The target is a cupin from Betaproteobacteria.

Target sequence: MSMHLMTIPPGAKSEPHYHVGYETGIYVLVGKVLTRWGAKLENEVISEAGEFLFIPAGVPHEAINLSTTEAARAVVARNHPAEQDQIQPYVAE

Starting antibody Fv, heavy chain (HC) then light chain (LC), each numbered sequentially: VH: EVQLVESGGGLVKPGGSLRLSCAASGFSFDRYRMHWVRQAPGKGLEWVSSIMILGDKTYYADSVKGRFTISRDNSGNSLFLQMNSLRVEDTAVYYCARESFRRLGDDDAFPLDNWGQGTLVTVSS VL: QSVLTQTPSASGTPGQRVTISCSGSRSIIGSNDMYWFQQFPGAAPQLLIYRDDDRPSGVPARFSGSKSDTSASLAISGLRSEDEAHYYCAAYQSRLNRYVFGGGTKVTVL

This is the structural model for those sequences.
Amino acid sequence: MSMHLMTIPPGAKSEPHYHVGYETGIYVLVGKVLTRWGAKLENEVISEAGEFLFIPAGVPHEAINLSTTEAARAVVARNHPAEQDQIQPYVAE
Amino acid sequence: EVQLVESGGGLVKPGGSLRLSCAASGFSFDRYRMHWVRQAPGKGLEWVSSIMILGDKTYYADSVKGRFTISRDNSGNSLFLQMNSLRVEDTAVYYCARESFRRLGDDDAFPLDNWGQGTLVTVSS
Amino acid sequence: QSVLTQTPSASGTPGQRVTISCSGSRSIIGSNDMYWFQQFPGAAPQLLIYRDDDRPSGVPARFSGSKSDTSASLAISGLRSEDEAHYYCAAYQSRLNRYVFGGGTKVTVL
């Protein structure tokens, strides 16, 4: 089990990816983040301060900080079954 | 109170163009996917187009691809449909509709939970 | 032509149960959540049923939905005169990010 603070720089966009063998819980402290998920990244949700986000293992996703001027900050928790961080790049269909 | 108000309909000749607008109020417009759905007089509903929250991904019915362009202005709480090369069969009341708020997980239900009153487009010579 | 086929009309007297059917392929109905919309004359459609059988807040329990692999149904129990409207089934094709609507059923209260 791991738990840490994450800062997402202004305008930052993650590459599409998925997590192998673990789930991720996110609680947004500050900011506004768009998450897209699914095989074609066809689904989307905005998460703002005070909101939770759950990312199942194996679900392709990407995240975008919607502010070009302000960082977003979140608490990130993971139920990691091994000590290694298992992230795989994903090319959307 | 969620409100969606369409405008920009009217009479136009085949081959002409119109731009429809949908003004949104009473909710955080920039958090919702939006759709256009049309209804020909005396006929059923036909989905026309949808647009993702950022406006960067758009989807169209085959009958309108290449002729219609959906767009949004999130700062101005507005949805648009640019309709070019209009045909008689495009005659319809055009509704904008809000897709319900989506949560990440295993739930795929995204109903069109709020609709505007519609705006009439008539394509006739 | 619609990939979701509805009977064009149905009727009943007050207090009766009316059932509206919506037929289609397994790839449309069986693979997707089904929705129902109610439309009164001169008004925009309103969501009536989502996820096959769930009701939004404010929709009376006398409206109920069900589905199989190739058919969806809307039942109106205890029919009332204010139920006279057009009813549309719909499916959301998530891989195509589009809705498909049935042709509609006019319910007449006699």
């Amino acid at each position: 089990m791991s738990m840490h603070l994450m800062t997402i720089p202004p305008g930052a966009k993650s590459e599409p990816h998925y997590h192998v063998g673990y789930e991720t819980g996110i609680y947004v402290l500050v900011g506004k983040v768009l998450t897209r998920w699914g095989a074609k990244l066809e689904n989307e949700v905005i998460s703002e301060a005070g909101e939770f986000l759950f990312i199942p293992a194996g679900v392709p996703h990407e995240a975008i900080n919607l502010s070009t001027t302000e960082a977003a900050r979140a608490v990130v928790a993971r139920n990691h079954p091994a000590e290694q961080d298992q992230i795989q790049p994903y090319v959307a269909e | 109170e969620v409100q969606l108000v369409e405008s920009g309909g009217g009479l136009v000749k085949p081959g002409g163009s119109l731009r429809l607008s949908c003004a949104a109020s009473g909710f955080s417009f920039d958090r919702y996917r939006m759709h256009w759905v049309r209804q020909a007089p005396g006929k059923g509903l036909e989905w026309v187009s949808s647009i993702m929250i950022l406006g960067d991904k758009t989807y169209y019915a085959d009958s309108v691809k290449g002729r219609f362009t959906i767009s949004r202005d999130n700062s101005g709480n507005s949805l648009f449909l640019q309709m070019n090369s209009l045909r008689v069969e495009d005659t319809a009341v055009y509704y904008c509709a809000r897709e319900s708020f989506r949560r990440l997980g295993d739930d795929d239900a995204f109903p069109l939970d709020n609709w505007g009153q519609g705006t009439l487009v008539t394509v006739s010579s | 032509q619609s990939v979701l086929t509805q009977t064009p009309s149905a009727s009943g007297t007050p207090g009766q149960r009316v059932t509206i059917s919506c037929s289609g392929s397994r790839s449309i109905i069986g693979s997707n959540d089904m929705y129902w919309f109610q439309q009164f004359p001169g008004a925009a459609p309103q969501l009536l049923i989502y996820r096959d059988d769930d009701r939004p807040s404010g929709v009376p329990a006398r409206f109920s939905g069900s589905k199989s692999d190739t058919s969806a149904s809307l039942a109106i129990s205890g029919l009332r005169s204010e139920d006279e409207a057009h009813y549309y089934c719909a499916a959301y094709q998530s891989r195509l990010n589009r809705y498909v609507f049935g042709g509609g059923t006019k319910v007449t209260v006699l």

The structures and the effects described here were all computed by a structure prediction model, and no experiment has confirmed them.

The first trial took the starting design as the reference, the best design so far, and made the change HC R31L. R31, in CDR-H1, packed on target I46 and E48, formed salt bridges with target E48 and E51, and its side chain hydrogen-bonded to the backbone of I46. Predicted affinity was lower, and the reference stayed as it was. L31 was not placed with confidence, so its contacts cannot be described. The likely reason is that leucine has no charge to offer the two target acids.

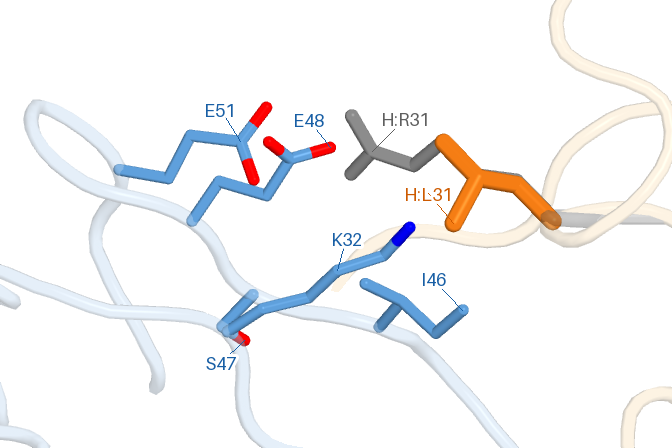
HC R31L, with the variant laid onto the earlier design's pose: old side chain gray, new one orange, and target K32, I46, S47, E48 and E51 blue. Dashes in these pictures mark polar contacts in a single prediction; only those that persist from model to model count as bonds in the text.

The second trial made the change HC I53E. I53, in CDR-H2, packed on target E44 and I46, and its backbone hydrogen-bonded to E44. The change was predicted to impair binding severely, and the reference was kept. No reliable position was obtained for E53. A charged side chain probably suits poorly a place where isoleucine had packed against I46.

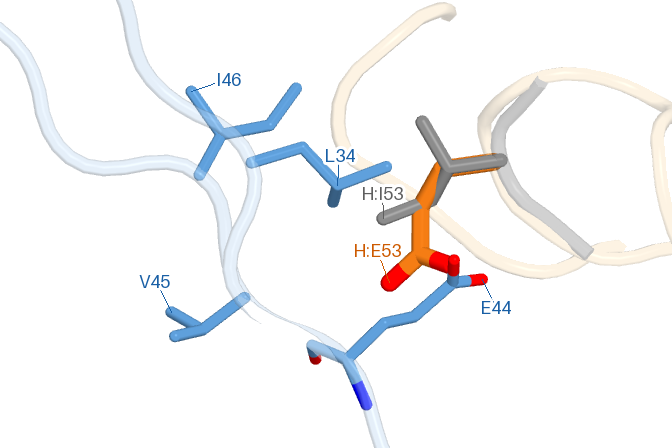
HC I53E, with the variant laid onto the earlier design's pose, beside target L34, E44, V45 and I46.

The third trial combined HC L54M with HC R102N. L54, in CDR-H2, packed on target L34 and L66, while R102, in CDR-H3, hydrogen-bonded to target N43. Together the changes lowered predicted affinity, and the reference stood. Neither new residue was modelled clearly enough to read its contacts, so the loss cannot be assigned to one of them or explained from the structure.

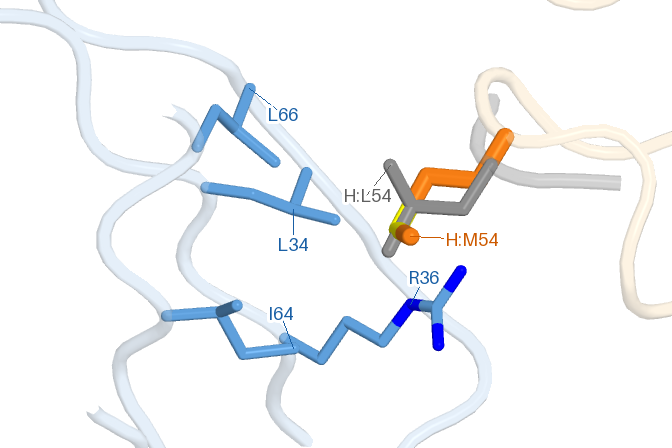
HC L54M beside target L34, R36, I64 and L66.

In the fourth trial the change was HC D30A. D30, in CDR-H1, formed a salt bridge with target K32. Predicted affinity was essentially unchanged, and the reference was not replaced. A30 could not make the salt bridge and only grazed target I46. This suggests that the pairing with K32 contributed little to the predicted binding.

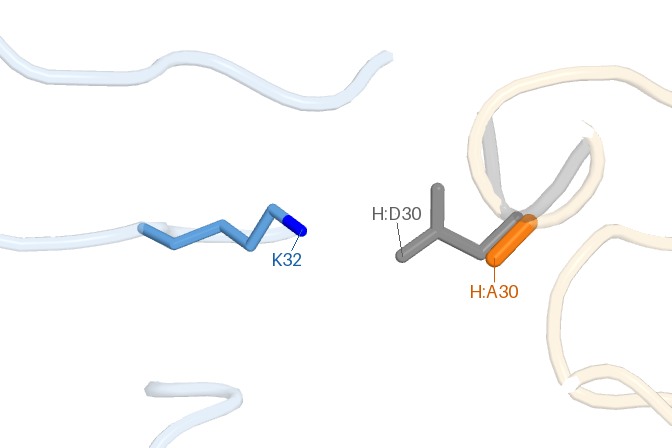
HC D30A beside target K32.

The fifth trial returned to R102 with a single change, HC R102T, which put at risk the hydrogen bond to target N43. Binding was predicted to be about as strong as before, and the reference remained. T102 made no lasting contact with the target, so the bond to N43 appears dispensable. That casts some suspicion on L54M in the third trial, but does not prove it, because asparagine was never tested alone.

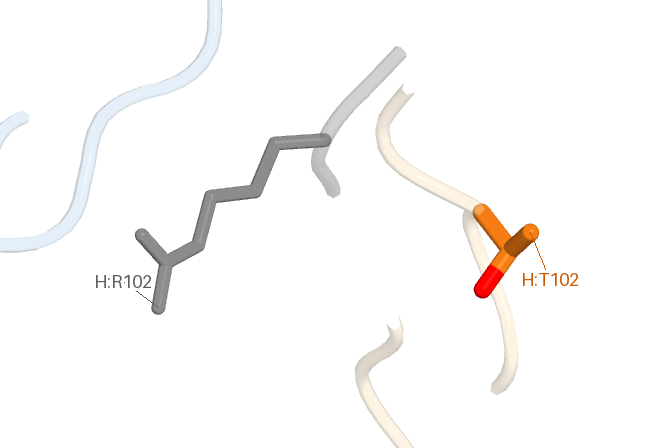
HC R102T, with the old binder laid onto the new pose; no target residue is close enough to be drawn.

The sixth trial paired HC R31Y with HC M52K. R31 held the salt bridges to target E48 and E51 already described; M52, in CDR-H2, packed on target R36, E42 and E44. The pair was predicted to impair binding, and the reference was retained. Both new side chains were placed too uncertainly for their contacts to be read. Loss of the positive charge at position 31 may have contributed, but the share due to K52 cannot be separated.

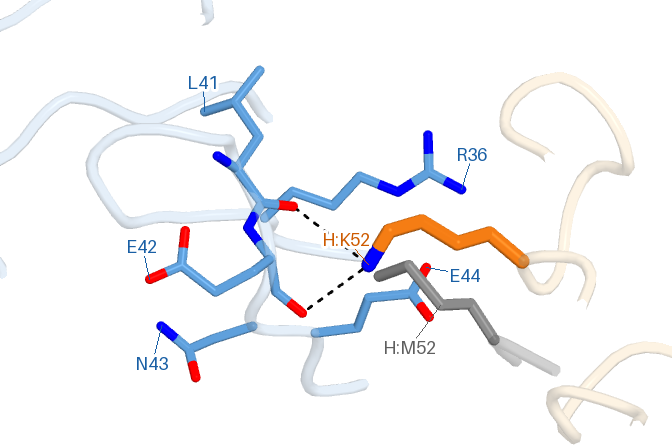
HC M52K beside target R36, L41, E42, N43 and E44.

The seventh trial joined HC M52F to LC N97V. M52 still packed on target R36, E42 and E44, and N97, in CDR-L3, only brushed target E42. Predicted affinity was higher, and the design with both changes became the reference. F52 packed on E42 and E44 but no longer on R36, while V97 touched E42 as lightly as N97 had. The listed contacts do not explain the gain, and neither change was isolated.

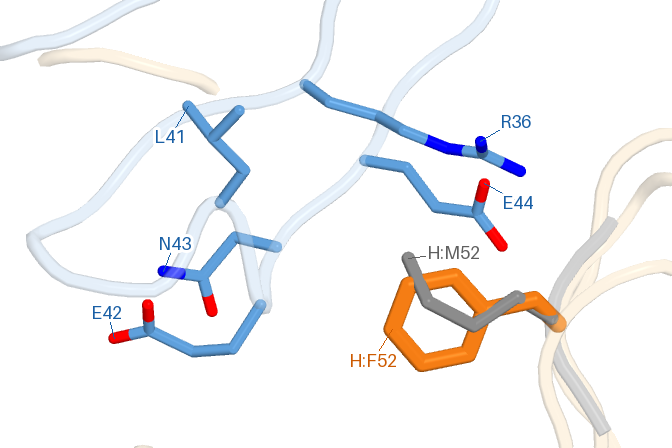
HC M52F beside target R36, L41, E42, N43 and E44.

On this new reference, the eighth trial combined HC I53Y with HC L104S. I53 packed on target E44 and I46, with its backbone hydrogen bond to E44; L104, in CDR-H3, packed on target W37, L53, I55 and P56. Predicted affinity was much lower, and both changes were dropped. Neither Y53 nor S104 had a dependable position. Serine is smaller and more polar than leucine, which may have cost packing on this greasy patch, but the effect of Y53 cannot be told apart from it.

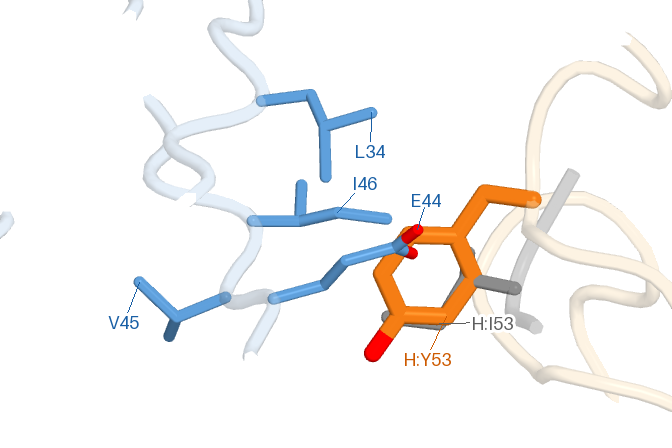
HC I53Y beside target L34, E44, V45 and I46.

The ninth trial repeated HC R31L, now in the presence of F52 and V97. R31 packed on target I46, hydrogen-bonded to its backbone, and formed salt bridges with target E48 and E51. The change was predicted to impair binding greatly, and the reference was unaltered. L31 again lacked a trustworthy placement. The loss of charge opposite two acids remains the simplest explanation.

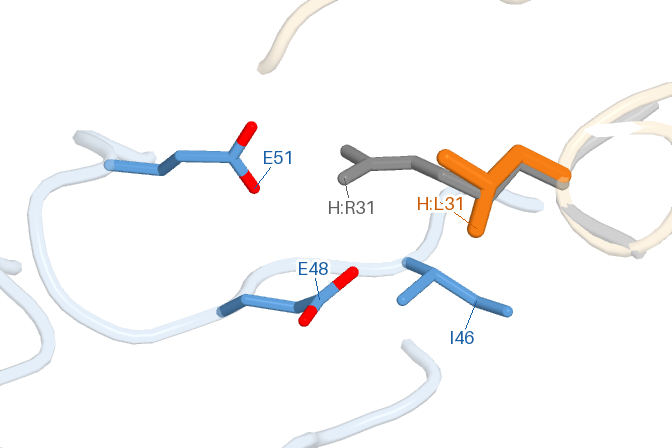
HC R31L, with the variant laid onto the earlier design's pose, beside target I46, E48 and E51.

The tenth trial made the changes HC D56V and HC R103Q. D56, in CDR-H2, formed a salt bridge with target R36, and R103, in CDR-H3, made only slight contact with target W37. There was a large drop in predicted affinity, and the reference was kept. The new side chains could not be located with confidence. Valine cannot pair with R36, which may account for much of the loss, although Q103 was not tested separately.

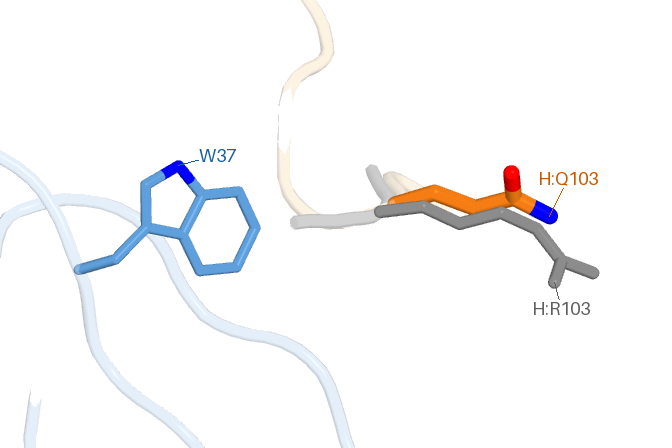
HC R103Q beside target W37.

The eleventh trial used two changes that conserved charge, HC R31K and HC D56E. R31 paired with target E48 and E51 and hydrogen-bonded to the backbone of I46; D56 paired with target R36. Even so, the combination was predicted to impair binding, and the reference was not replaced. K31 packed on I46 and E48 and kept both salt bridges, and E56 kept its own. The hydrogen bond to the I46 backbone was no longer present, a possible reason for the loss, but the two changes were not separated.

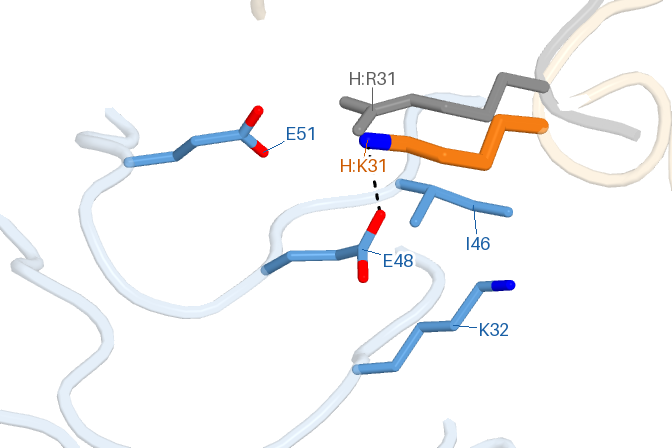
HC R31K beside target K32, I46, E48 and E51.

In the twelfth trial, HC I53K replaced the isoleucine that packed on target E44 and I46. Predicted affinity was much lower, and the reference persisted. K53 had no well-defined position. Its charge is opposite to that of E53, yet both failed in the model, so the likelier problem is putting a charged side chain where a hydrophobic one had packed.

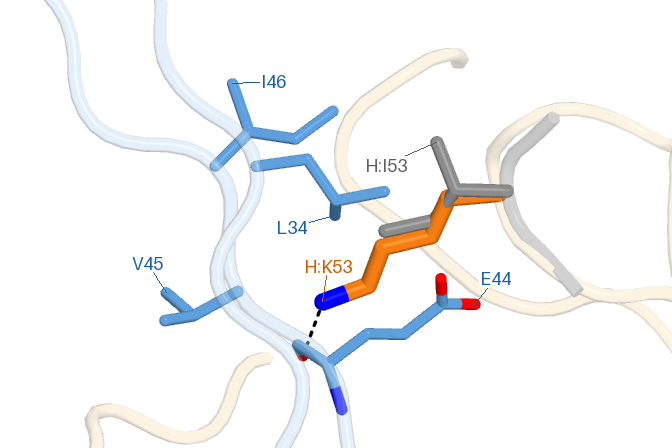
HC I53K beside target L34, E44, V45 and I46.

The thirteenth trial combined HC K57R with HC L104Y. K57, in CDR-H2, lay close to target R36, a residue of like charge, and L104 packed on target W37, L53, I55 and P56. Predicted affinity was about the same, so the reference did not change. The R57 side chain hydrogen-bonded to the backbone of target K40 and L41 while staying near R36, and Y104 packed on L104's former partners plus F54 and V59. Why these added contacts brought no predicted gain is unclear.

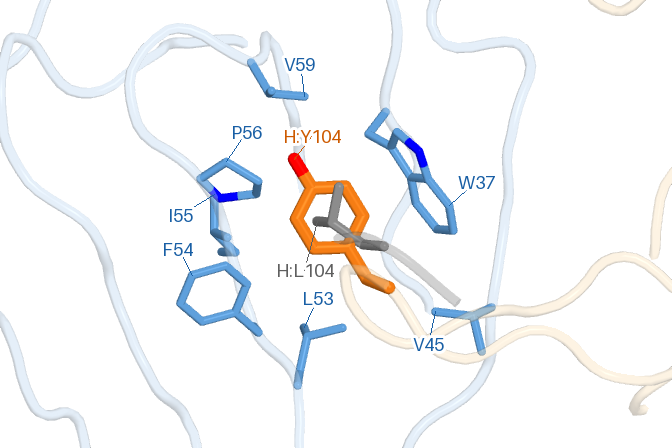
HC L104Y beside target W37, V45, L53, F54, I55, P56 and V59.

The fourteenth trial changed two neighbouring loops at once, with HC R31F and HC I53R. R31 offered its charge to target E48 and E51, and I53 packed on target E44 and I46. The pair was predicted to weaken binding greatly, and neither change was carried forward. No contacts could be assigned to F31 or R53. The swap removed a charge at one position and introduced one at the other, which may explain the loss without dividing it between them.

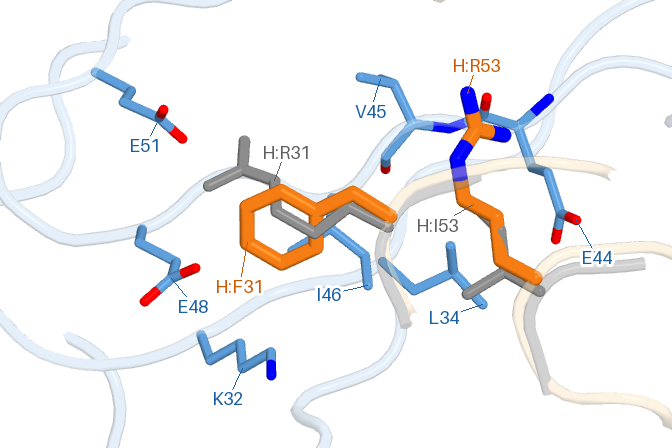
HC R31F and HC I53R, with the variant laid onto the earlier design's pose, beside target K32, L34, E44, V45, I46, E48 and E51.

The fifteenth trial made the single change HC R31W, at the same arginine facing target I46, E48 and E51. Predicted affinity fell sharply, and the reference held. W31 was not confidently positioned. Tryptophan is large and aromatic but carries no charge, so size alone probably cannot replace arginine here.

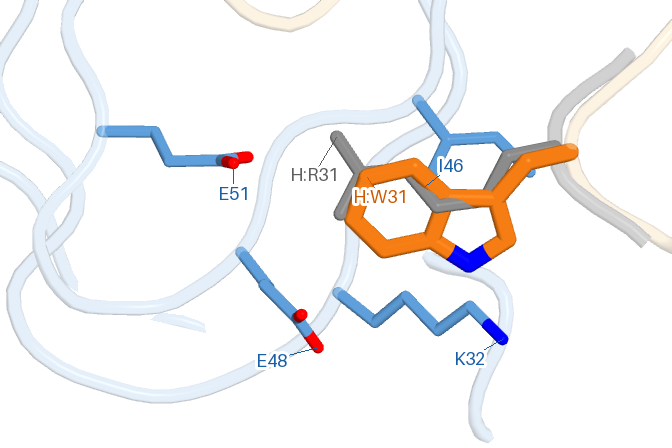
HC R31W beside target K32, I46, E48 and E51.

The sixteenth trial brought back HC K57R, this time with LC Y92R. K57 sat near target R36, and Y92, in CDR-L3, had no stable contact with the target. The pair was predicted to improve binding, and the design carrying both became the reference. R57 again hydrogen-bonded to the backbone of target K40 and L41, while R92 just reached target N43. The new hydrogen bonds may have helped, but the same bonds brought no gain alongside Y104, so the credit remains shared.

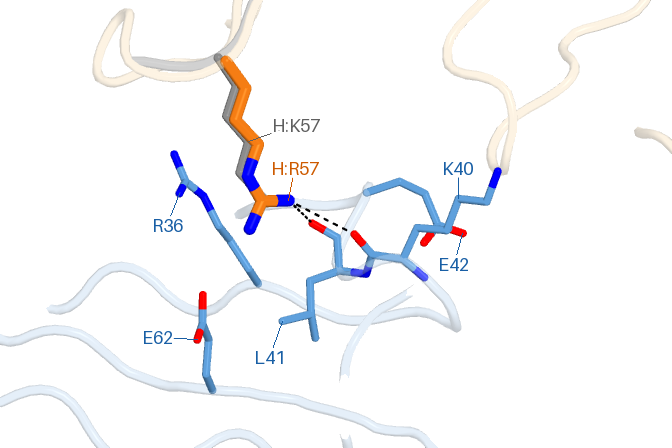
HC K57R beside target R36, K40, L41, E42 and E62.

The seventeenth trial made the single change HC D106I. D106, in CDR-H3, had no steady contact with the target. Predicted affinity was higher, and the change was adopted. I106 packed on target F54, a plausible benefit of exchanging an acid for a hydrophobic side chain. Elsewhere on the HC, packing appeared between R31 and target E48, F101 and V45, and D108 and W37.

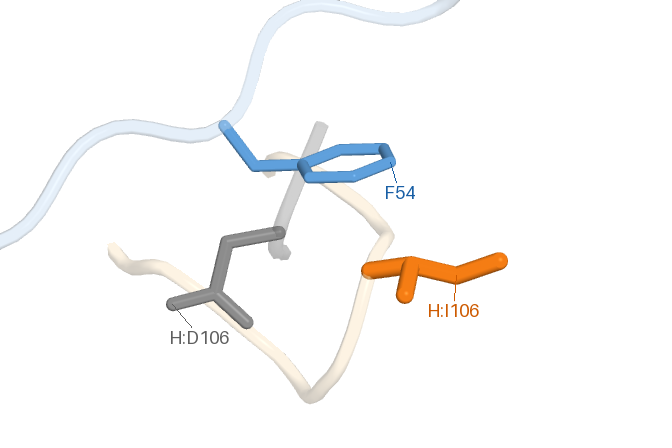
HC D106I beside target F54.

That was the last trial, and its design was the best overall, with a predicted affinity far higher than that of the starting design. It carries HC M52F, K57R and D106I with LC Y92R and N97V.

Final design, HC then LC: VH: EVQLVESGGGLVKPGGSLRLSCAASGFSFDRYRMHWVRQAPGKGLEWVSSIFILGDRTYYADSVKGRFTISRDNSGNSLFLQMNSLRVEDTAVYYCARESFRRLGIDDAFPLDNWGQGTLVTVSS VL: QSVLTQTPSASGTPGQRVTISCSGSRSIIGSNDMYWFQQFPGAAPQLLIYRDDDRPSGVPARFSGSKSDTSASLAISGLRSEDEAHYYCAARQSRLVRYVFGGGTKVTVL

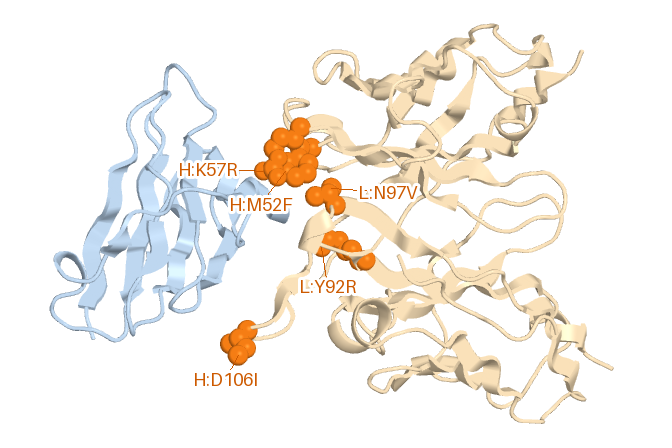
The whole final complex, with the target pale blue, the binder pale orange, and the side chains that differ from the start shown as orange spheres.

The predictions favor a binder that meets this target mainly through its HC. At position 31 they favor arginine, which reaches target E48, E51 and I46; leucine and tryptophan each failed alone, and lysine fell short in company with D56E. Position 53 calls for a hydrophobic side chain of isoleucine's kind against I46. Glutamate and lysine were both poor there, and tyrosine and arginine appeared only in losing pairs. An acid at position 56 is favored opposite target R36, with aspartate the safer choice, although its variants were never tested alone.

Around target W37 and F54, the predictions favor hydrophobic contact from CDR-H3, most clearly through I106. Phenylalanine at 52 and arginine at 57 belong to the best design, but their separate contributions are unknown, as are those of the LC changes. L54 packs on target L34 and L66 and is best left alone, with the doubt that methionine was tried only alongside R102N. D30 and R102 look more tolerant, since D30A and R102T cost almost nothing. What the predictions most advise against is removing the charge at 31 or placing one at 53.